# Nanobody design review: the OARD1 interface

The target is ADP-ribose glycohydrolase OARD1.

Target sequence: MSGLTYREINGDLFKCQRDYSMCHCVAADLRMGRGIAVKFRNKFGQLLNLQRQNVQPGGVAVLQDQQRFIYYLITKKSSWGKPTYELLQSSLIAMRKHMISHQVPKLAMPRIGCGLDGLNWPKVKEIICQVFQADSVELVVYNYVAMK

Starting nanobody, numbered sequentially along the chain: QVQLVESGGALVQPGGSLRLSCAASGFTLRILIMRWYRQAPGKEREWVAAILTAIGSTTYEDSVKGRFTISRDDARNTVYLQMNSLKPEDTAVYYCAAITPDTPNPGLDNPRGAHWGQGTQVTVSS

Modelled complex:
Amino acid sequence: MSGLTYREINGDLFKCQRDYSMCHCVAADLRMGRGIAVKFRNKFGQLLNLQRQNVQPGGVAVLQDQQRFIYYLITKKSSWGKPTYELLQSSLIAMRKHMISHQVPKLAMPRIGCGLDGLNWPKVKEIICQVFQADSVELVVYNYVAMK
Amino acid sequence: QVQLVESGGALVQPGGSLRLSCAASGFTLRILIMRWYRQAPGKEREWVAAILTAIGSTTYEDSVKGRFTISRDDARNTVYLQMNSLKPEDTAVYYCAAITPDTPNPGLDNPRGAHWGQGTQVTVSS
Repeated sequence: MSGLTYREINGDLFKCQRDYSMCHCVAADLRMGRGIAVKFRNKFGQLLNLQRQNVQPGGVAVLQDQQRFIYYLITKKSSWGKPTYELLQSSLIAMRKHMISHQVPKLAMPRIGCGLDGLNWPKVKEIICQVFQADSVELVVYNYVAMK
Repeated sequence: QVQLVESGGALVQPGGSLRLSCAASGFTLRILIMRWYRQAPGKEREWVAAILTAIGSTTYEDSVKGRFTISRDDARNTVYLQMNSLKPEDTAVYYCAAITPDTPNPGLDNPRGAHWGQGTQVTVSS
């Protein structure tokens, strides 16, 4: 049974090939005012579209970017709050459901839930791999590389 | 062929202890969350406890914290609910639920669409 292809690379997530869909974590208030969310807000815009979806914590908001999707995992209520592993896992399940329904084969992401959000990457990685374990998808995690 | 089978329900005296089991079989996708719920006569089903299978994180409803412990035996695909200091208000049918990647509504409250067992009766009475 073919399953998940998982890898981590060093590089700039926003330079990923256009056949990769993307995801990141945000609060339900959609401020996207800090961290990597600022880059997603600036690059993809469409705030009104995201707001109209009215996604609660544990869900996913979705933008279509030509032939790919940009997934906004709603992992907390307020930008000032912290996510939980349960909300992150619920958001990942919702994203998986959309990916399967739309036959999305490739996904690029940062180390979601970490850094400012404070979750432990080894635990988050285990959750990601468990959610997608049986799926024929490729997941690539981009580790930010400081400027040389 | 997905099946959840609860067991261990019994009649016990107040202050007593009981361990429930929920054995899962037939799942083709990994179970992501195992939960216990209960339903007392004339009341709605309420959440009791949850465990995330990937990392072992546990959570509990306030009225059972300190008295109930959820645990999992990964090798047997079985979850347990250890219930101590039982009270008459703990009397209910106890159900386990499994959340998989395919579960339509994986949220904590009212998780219809999850995989459910048939329940096991716990009665706390002198």

Every structure and binding outcome here comes from prediction rather than measurement.

## CDR3 near target R96, and the loops around target I93 and Q130

The first mutant carries P101N in CDR3, where the proline lies against target R96 and hydrogen-bonds to it through the backbone. Predicted affinity is essentially unchanged, and the starting design remains the current lead. The asparagine keeps both contacts and adds a hydrogen bond to the backbone of target V131, with no evident gain.

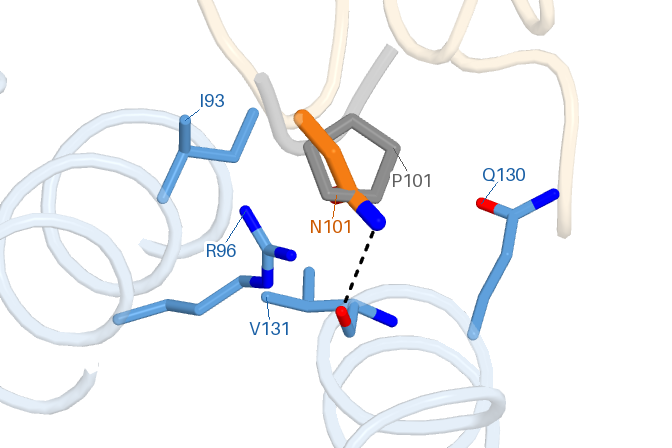
P101N, with the old side chain gray, the new one orange, and target I93, R96, Q130 and V131 blue. Only one of the repeated predictions is pictured each time, with dashes for its possible hydrogen bonds; the discussion ignores those that don't recur across predictions.

I31L/L32H/I33T alters CDR1. Binder I31 has no consistent partner, L32 rests on target I93, Q130 and V131, and binder I33 grazes target Q89. The modelled interaction gets far weaker, with no reliable binding position. A polar histidine may suit the partly hydrophobic patch poorly, though the three effects cannot be separated.

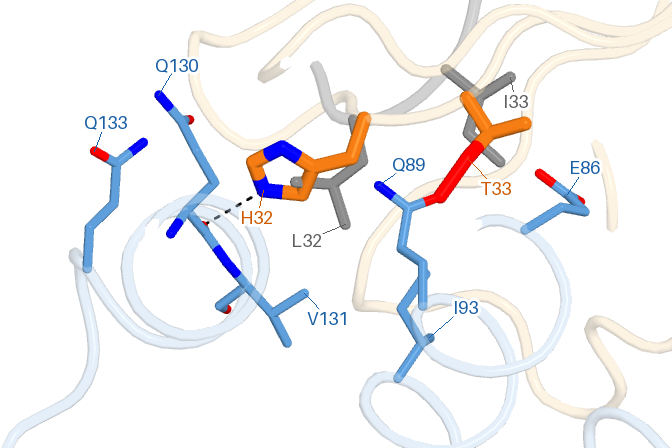
L32H and I33T beside target E86, Q89, I93, Q130 and V131.

A54H/P106L replaces a CDR2 alanine that touches target Q130 and a CDR3 proline that touches target I93. Predicted affinity falls sharply. The nanobody cannot be placed with confidence, perhaps because one or both larger side chains crowd the interface.

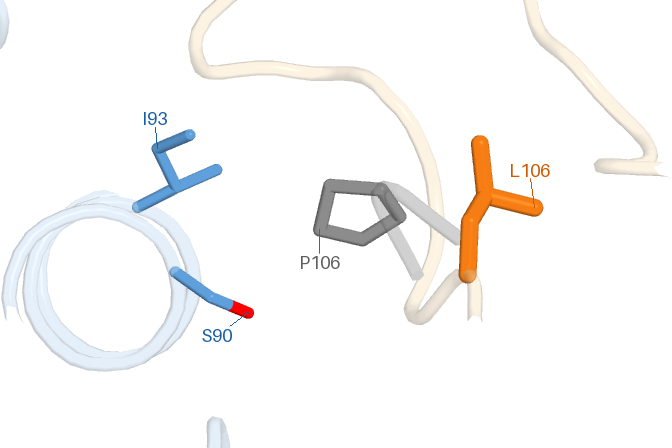
P106L laid onto the current lead's pose, near target S90 and I93.

A54N/P101N changes the same alanine on target Q130, along with the proline on target R96. Predicted affinity rises, making this the current lead. Binder N54 hydrogen-bonds to target Q89 and Q130, and binder N101 reaches target V131, although binder R30 leaves target Q130. Since P101N alone is neutral, the gain probably comes from the amide at 54 or from the pairing.

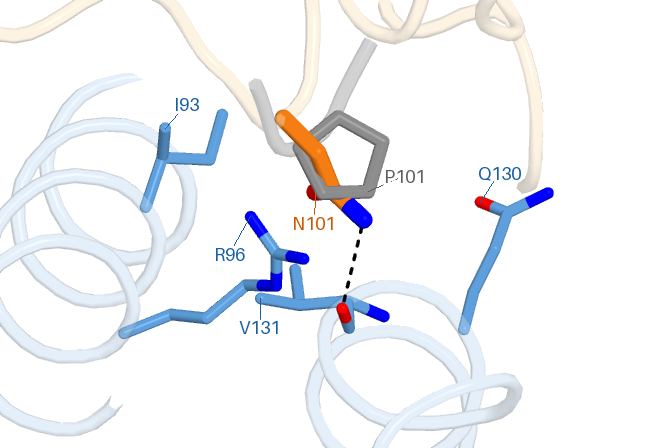
P101N in the double mutant, with target I93, R96, Q130 and V131.

In N101D/P106Y, the outgoing asparagine contacts target R96 and V131, while the proline now lies across target S90, I93 and A94. The pair is predicted to be very harmful and yields no dependable complex. Tyrosine may be too large for this spot on the helix, but the new charge could also contribute.

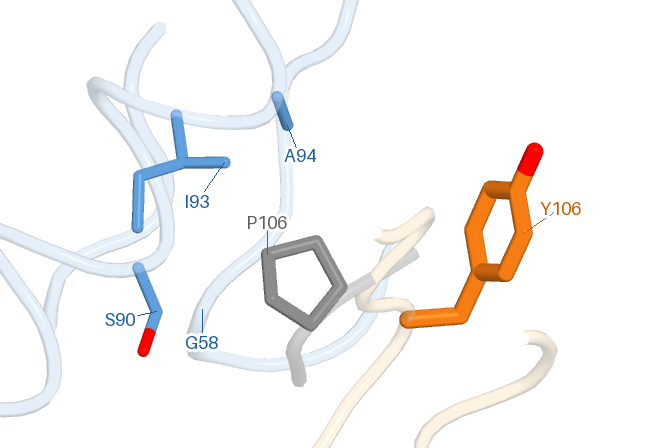
P106Y laid onto the current lead's pose, near target G58, S90, I93 and A94.

N54V/P106V puts valine in place of both that proline and the asparagine bonded to target Q89 and Q130. The modelled interaction becomes much weaker. Binder V54 touches target E126 and Q130 without hydrogen bonds, and binder V106 keeps target S90 and I93 but loses A94. Lost polar bonds or a less rigid CDR3 may outweigh the contacts CDR1 gains.

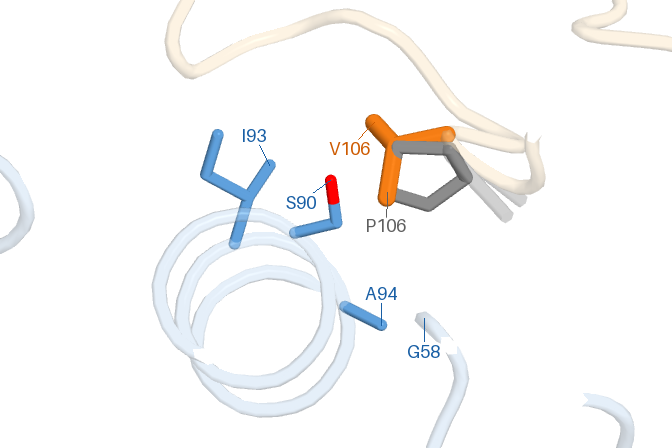
P106V with target G58, S90, I93 and A94.

## CDR1 along the target helix from E86 to I93

I33S changes a residue that, in the current lead, sits against target E86, Q89 and S90. It is predicted to be helpful and joins the current lead. The serine hydrogen-bonds to target E86, which binder L108 now touches too. Binder L32 gains a backbone hydrogen bond to target Q89 and contact with target V131. A small hydroxyl side chain likely suits these polar surroundings better than isoleucine and lets its neighbors settle.

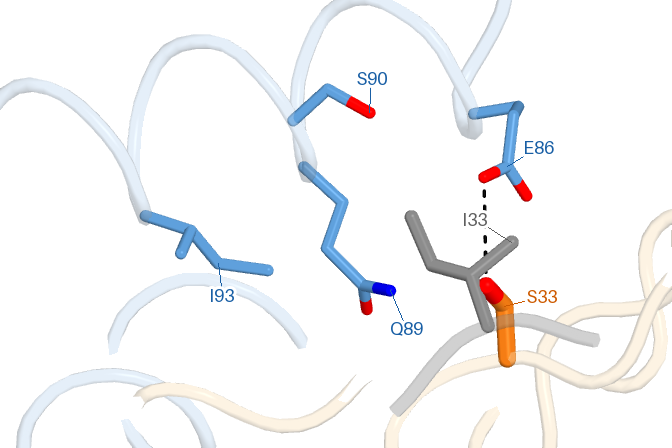
I33S with target E86, Q89, S90 and I93.

Next door, L32Y replaces the leucine lying on target I93, Q130 and V131. Predicted affinity falls steeply. The backbone bond to target Q89 survives, but of those three partners only I93 remains. CDR3 also loses its salt bridge to target R96 and its hydrogen bond to target V131, suggesting that the larger ring fits poorly and disturbs the adjacent loop.

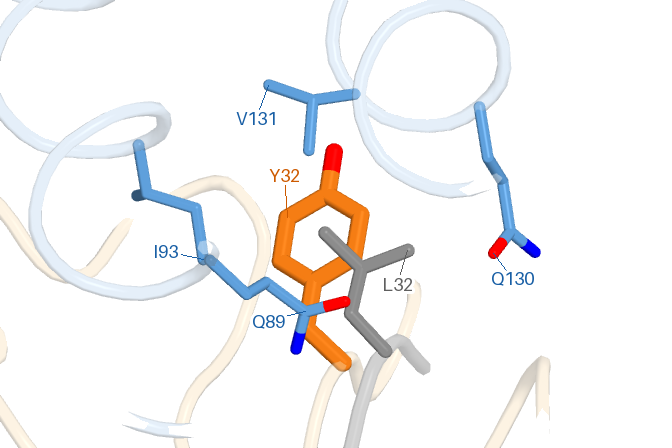
L32Y with target Q89, I93, Q130 and V131.

## CDR2 with the CDR3 stretch facing target R96 and K97

T53Q/N101D/P104K involves a threonine with no regular partner, the asparagine on target R96 and V131, and a proline that brushes target K97. The result is a far weaker modelled interaction. Binder D101 trades those contacts for a backbone bond to target K97, and binder D102 loses its salt bridge to target R96. Binder Q53 and K104 gain nothing. The lysine may be unwelcome beside a basic patch, but no mutation is isolated.

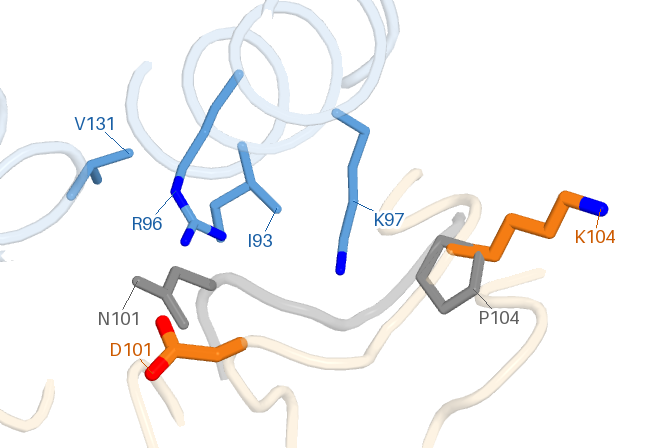
N101D and P104K with target I93, R96, K97 and V131.

N54V/D102L/T103S replaces the asparagine bonded to target Q130, the aspartate paired with target R96, and a threonine skimming target I93. Predicted affinity falls. Valine still touches target E126 and Q130, leucine hardly reaches target R96, and serine stays marginal. Losing two polar interactions is a plausible cause.

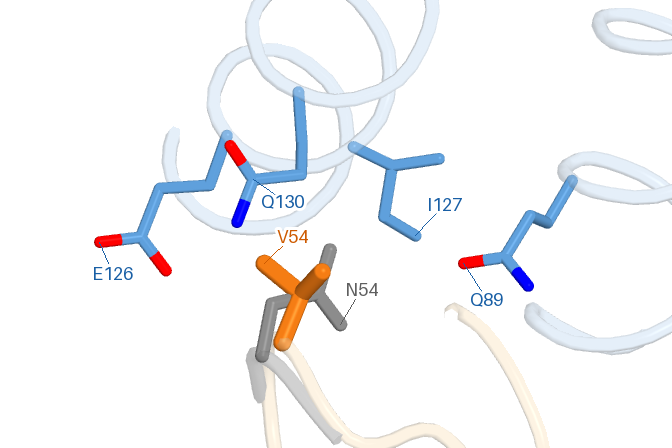
N54V with target Q89, E126, I127 and Q130.

## Peripheral positions in CDR3 and CDR1

D109N removes a charge from a CDR3 residue with no lasting target contact. It is predicted to be harmless but is not carried forward. The asparagine finds no partner either, which probably explains the indifference.

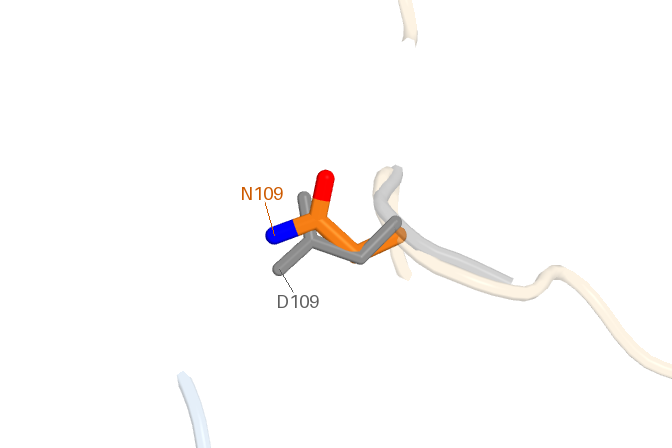
D109N, with no target residue close enough to draw.

I31V shortens a CDR1 side chain that likewise has no regular partner. Predicted affinity holds level, and the current lead stays. Valine also stays clear of the target, so the missing methyl group seems unimportant.

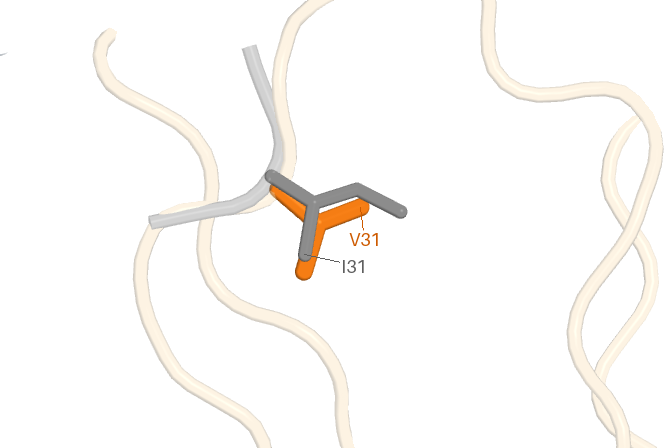
I31V, with no target residue within drawing range.

## The surface spanning target Y85, E86 and Q130, and the CDR3 flank

S33Y/N101P/D102L changes the serine bonded to target E86, the asparagine on target R96 and V131, and the aspartate bridging to target R96. Together they are predicted to be very harmful, and no credible binding geometry emerges. Tyrosine may overfill the serine's space while CDR3 loses two polar side chains.

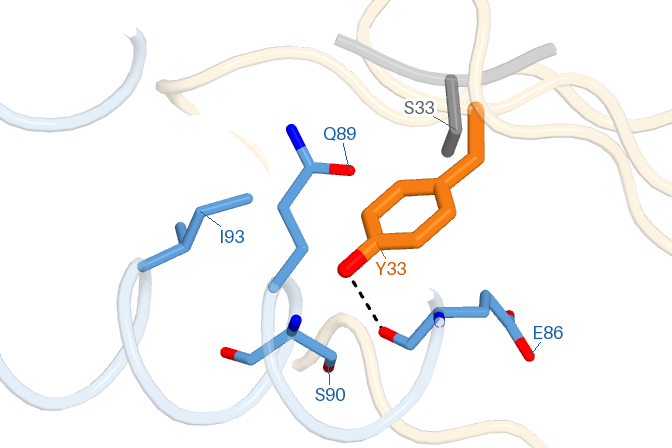
S33Y with target E86, Q89, S90 and I93.

In L52W/T53R/D102G, the leucine sits among target Y85, E86, Q89 and I127, the threonine has no stable contact, and the aspartate pairs with target R96. Predicted affinity falls heavily, leaving the nanobody's placement uncertain. Tryptophan could be too bulky for the leucine's niche, though arginine's charge or glycine's flexibility may also matter.

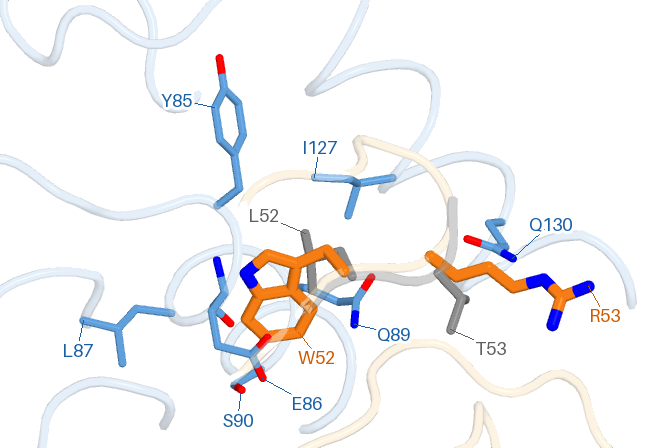
L52W and T53R laid onto the current lead's pose, near target Y85, E86, Q89, I127 and Q130.

S57L enlarges a CDR2 residue resting on target Y85. The modelled interaction gets weaker. Leucine keeps that contact and reaches target K123, but binder L32 and N54 both let go of target Q130 as binder I55 meets it. The added bulk appears to shift the binder away from more useful contacts.

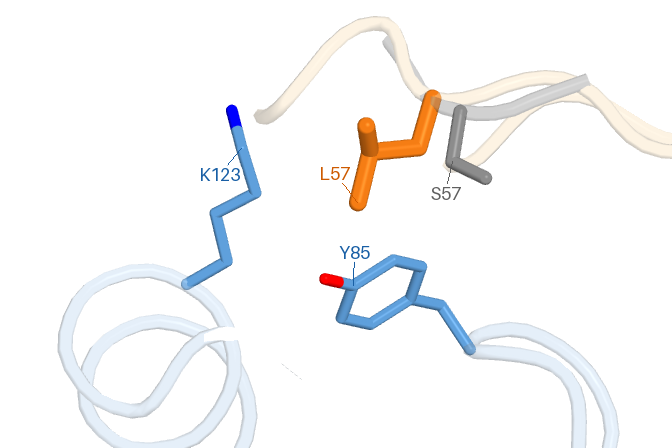
S57L with target Y85 and K123.

T53V/N54A/P104I replaces the unengaged threonine, the asparagine on target E126 and Q130, and the proline brushing target K97. Predicted affinity rises, and this becomes the current lead. Binder A54 rests on target Q130, which binder V53 just reaches, and binder I104 only grazes target K97. Binder D102 swaps its salt bridge for a backbone bond to target K97, binder N101 loses its backbone bond to target R96, and binder L32 leaves target V131. These contacts do not explain the gain.

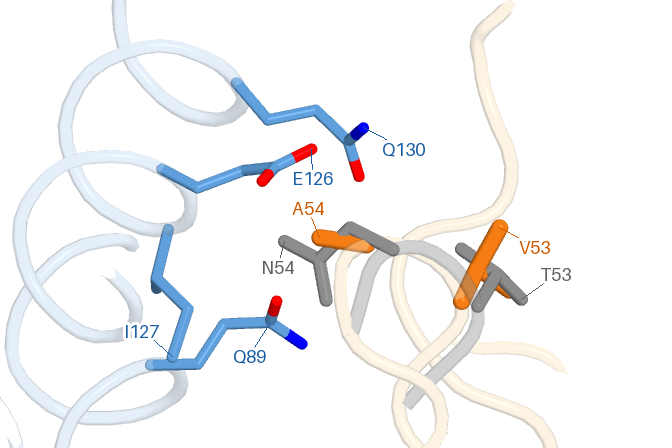
N54A and T53V with target Q89, E126, I127 and Q130.

L32Y/R35Y changes the leucine on target I93 and Q130, plus an arginine that forms a salt bridge with target E86 and a hydrogen bond with target S90. The modelled interaction gets far weaker, with no trustworthy arrangement of the two chains. Tyrosine cannot supply the salt bridge, but L32Y alone is predicted to be very harmful in an earlier lead, so the share due to R35Y is unknown.

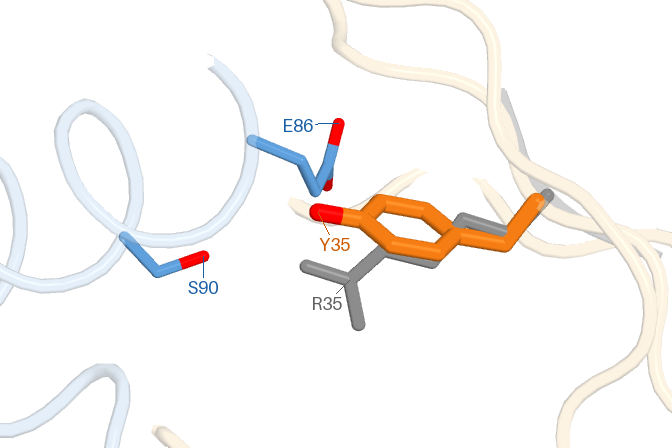
R35Y laid onto the current lead's pose, near target E86 and S90.

## The whole interface

The best design carries I33S/T53V/P101N/P104I, with position 54 back at alanine. Its predicted affinity is far above the starting design's, and its interface is modelled with confidence.

Final sequence: QVQLVESGGALVQPGGSLRLSCAASGFTLRILSMRWYRQAPGKEREWVAAILVAIGSTTYEDSVKGRFTISRDDARNTVYLQMNSLKPEDTAVYYCAAITNDTINPGLDNPRGAHWGQGTQVTVSS

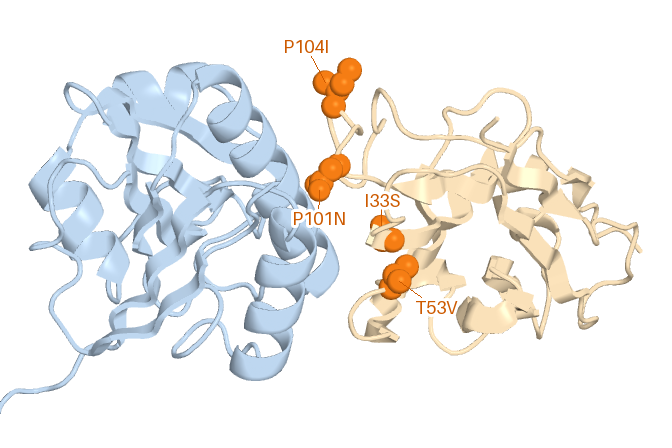
The final complex, with the target pale blue, the binder pale orange, and side chains that differ from the start as orange spheres.

The predictions favor polar partners for target E86: a small hydrogen-bonding serine at binder position 33, alongside the salt bridge from binder R35. They also favor medium-sized aliphatic residues, with binder L32 on target I93 and Q130, and binder L52 and I55 on target Y85 and I127. Binder P106 is worth keeping against target S90 and I93. Single mutations support the choices at 32 and 33, whereas 35, 52 and 106 change only in combinations and 55 is untested.

Binder position 54 accommodates alanine or asparagine, and N101 supplies a hydrogen bond to target V131. Every combination that removes binder D102 or introduces D101 lowers predicted affinity, although the best design does without the salt bridge to target R96.

The main thing the predictions disfavor is added bulk at existing contacts: tyrosine at binder position 32, leucine at 57 and, less certainly, large residues at 33, 52, 54 and 106. A new contact can cost others elsewhere, so each mutation needs judging across all three loops.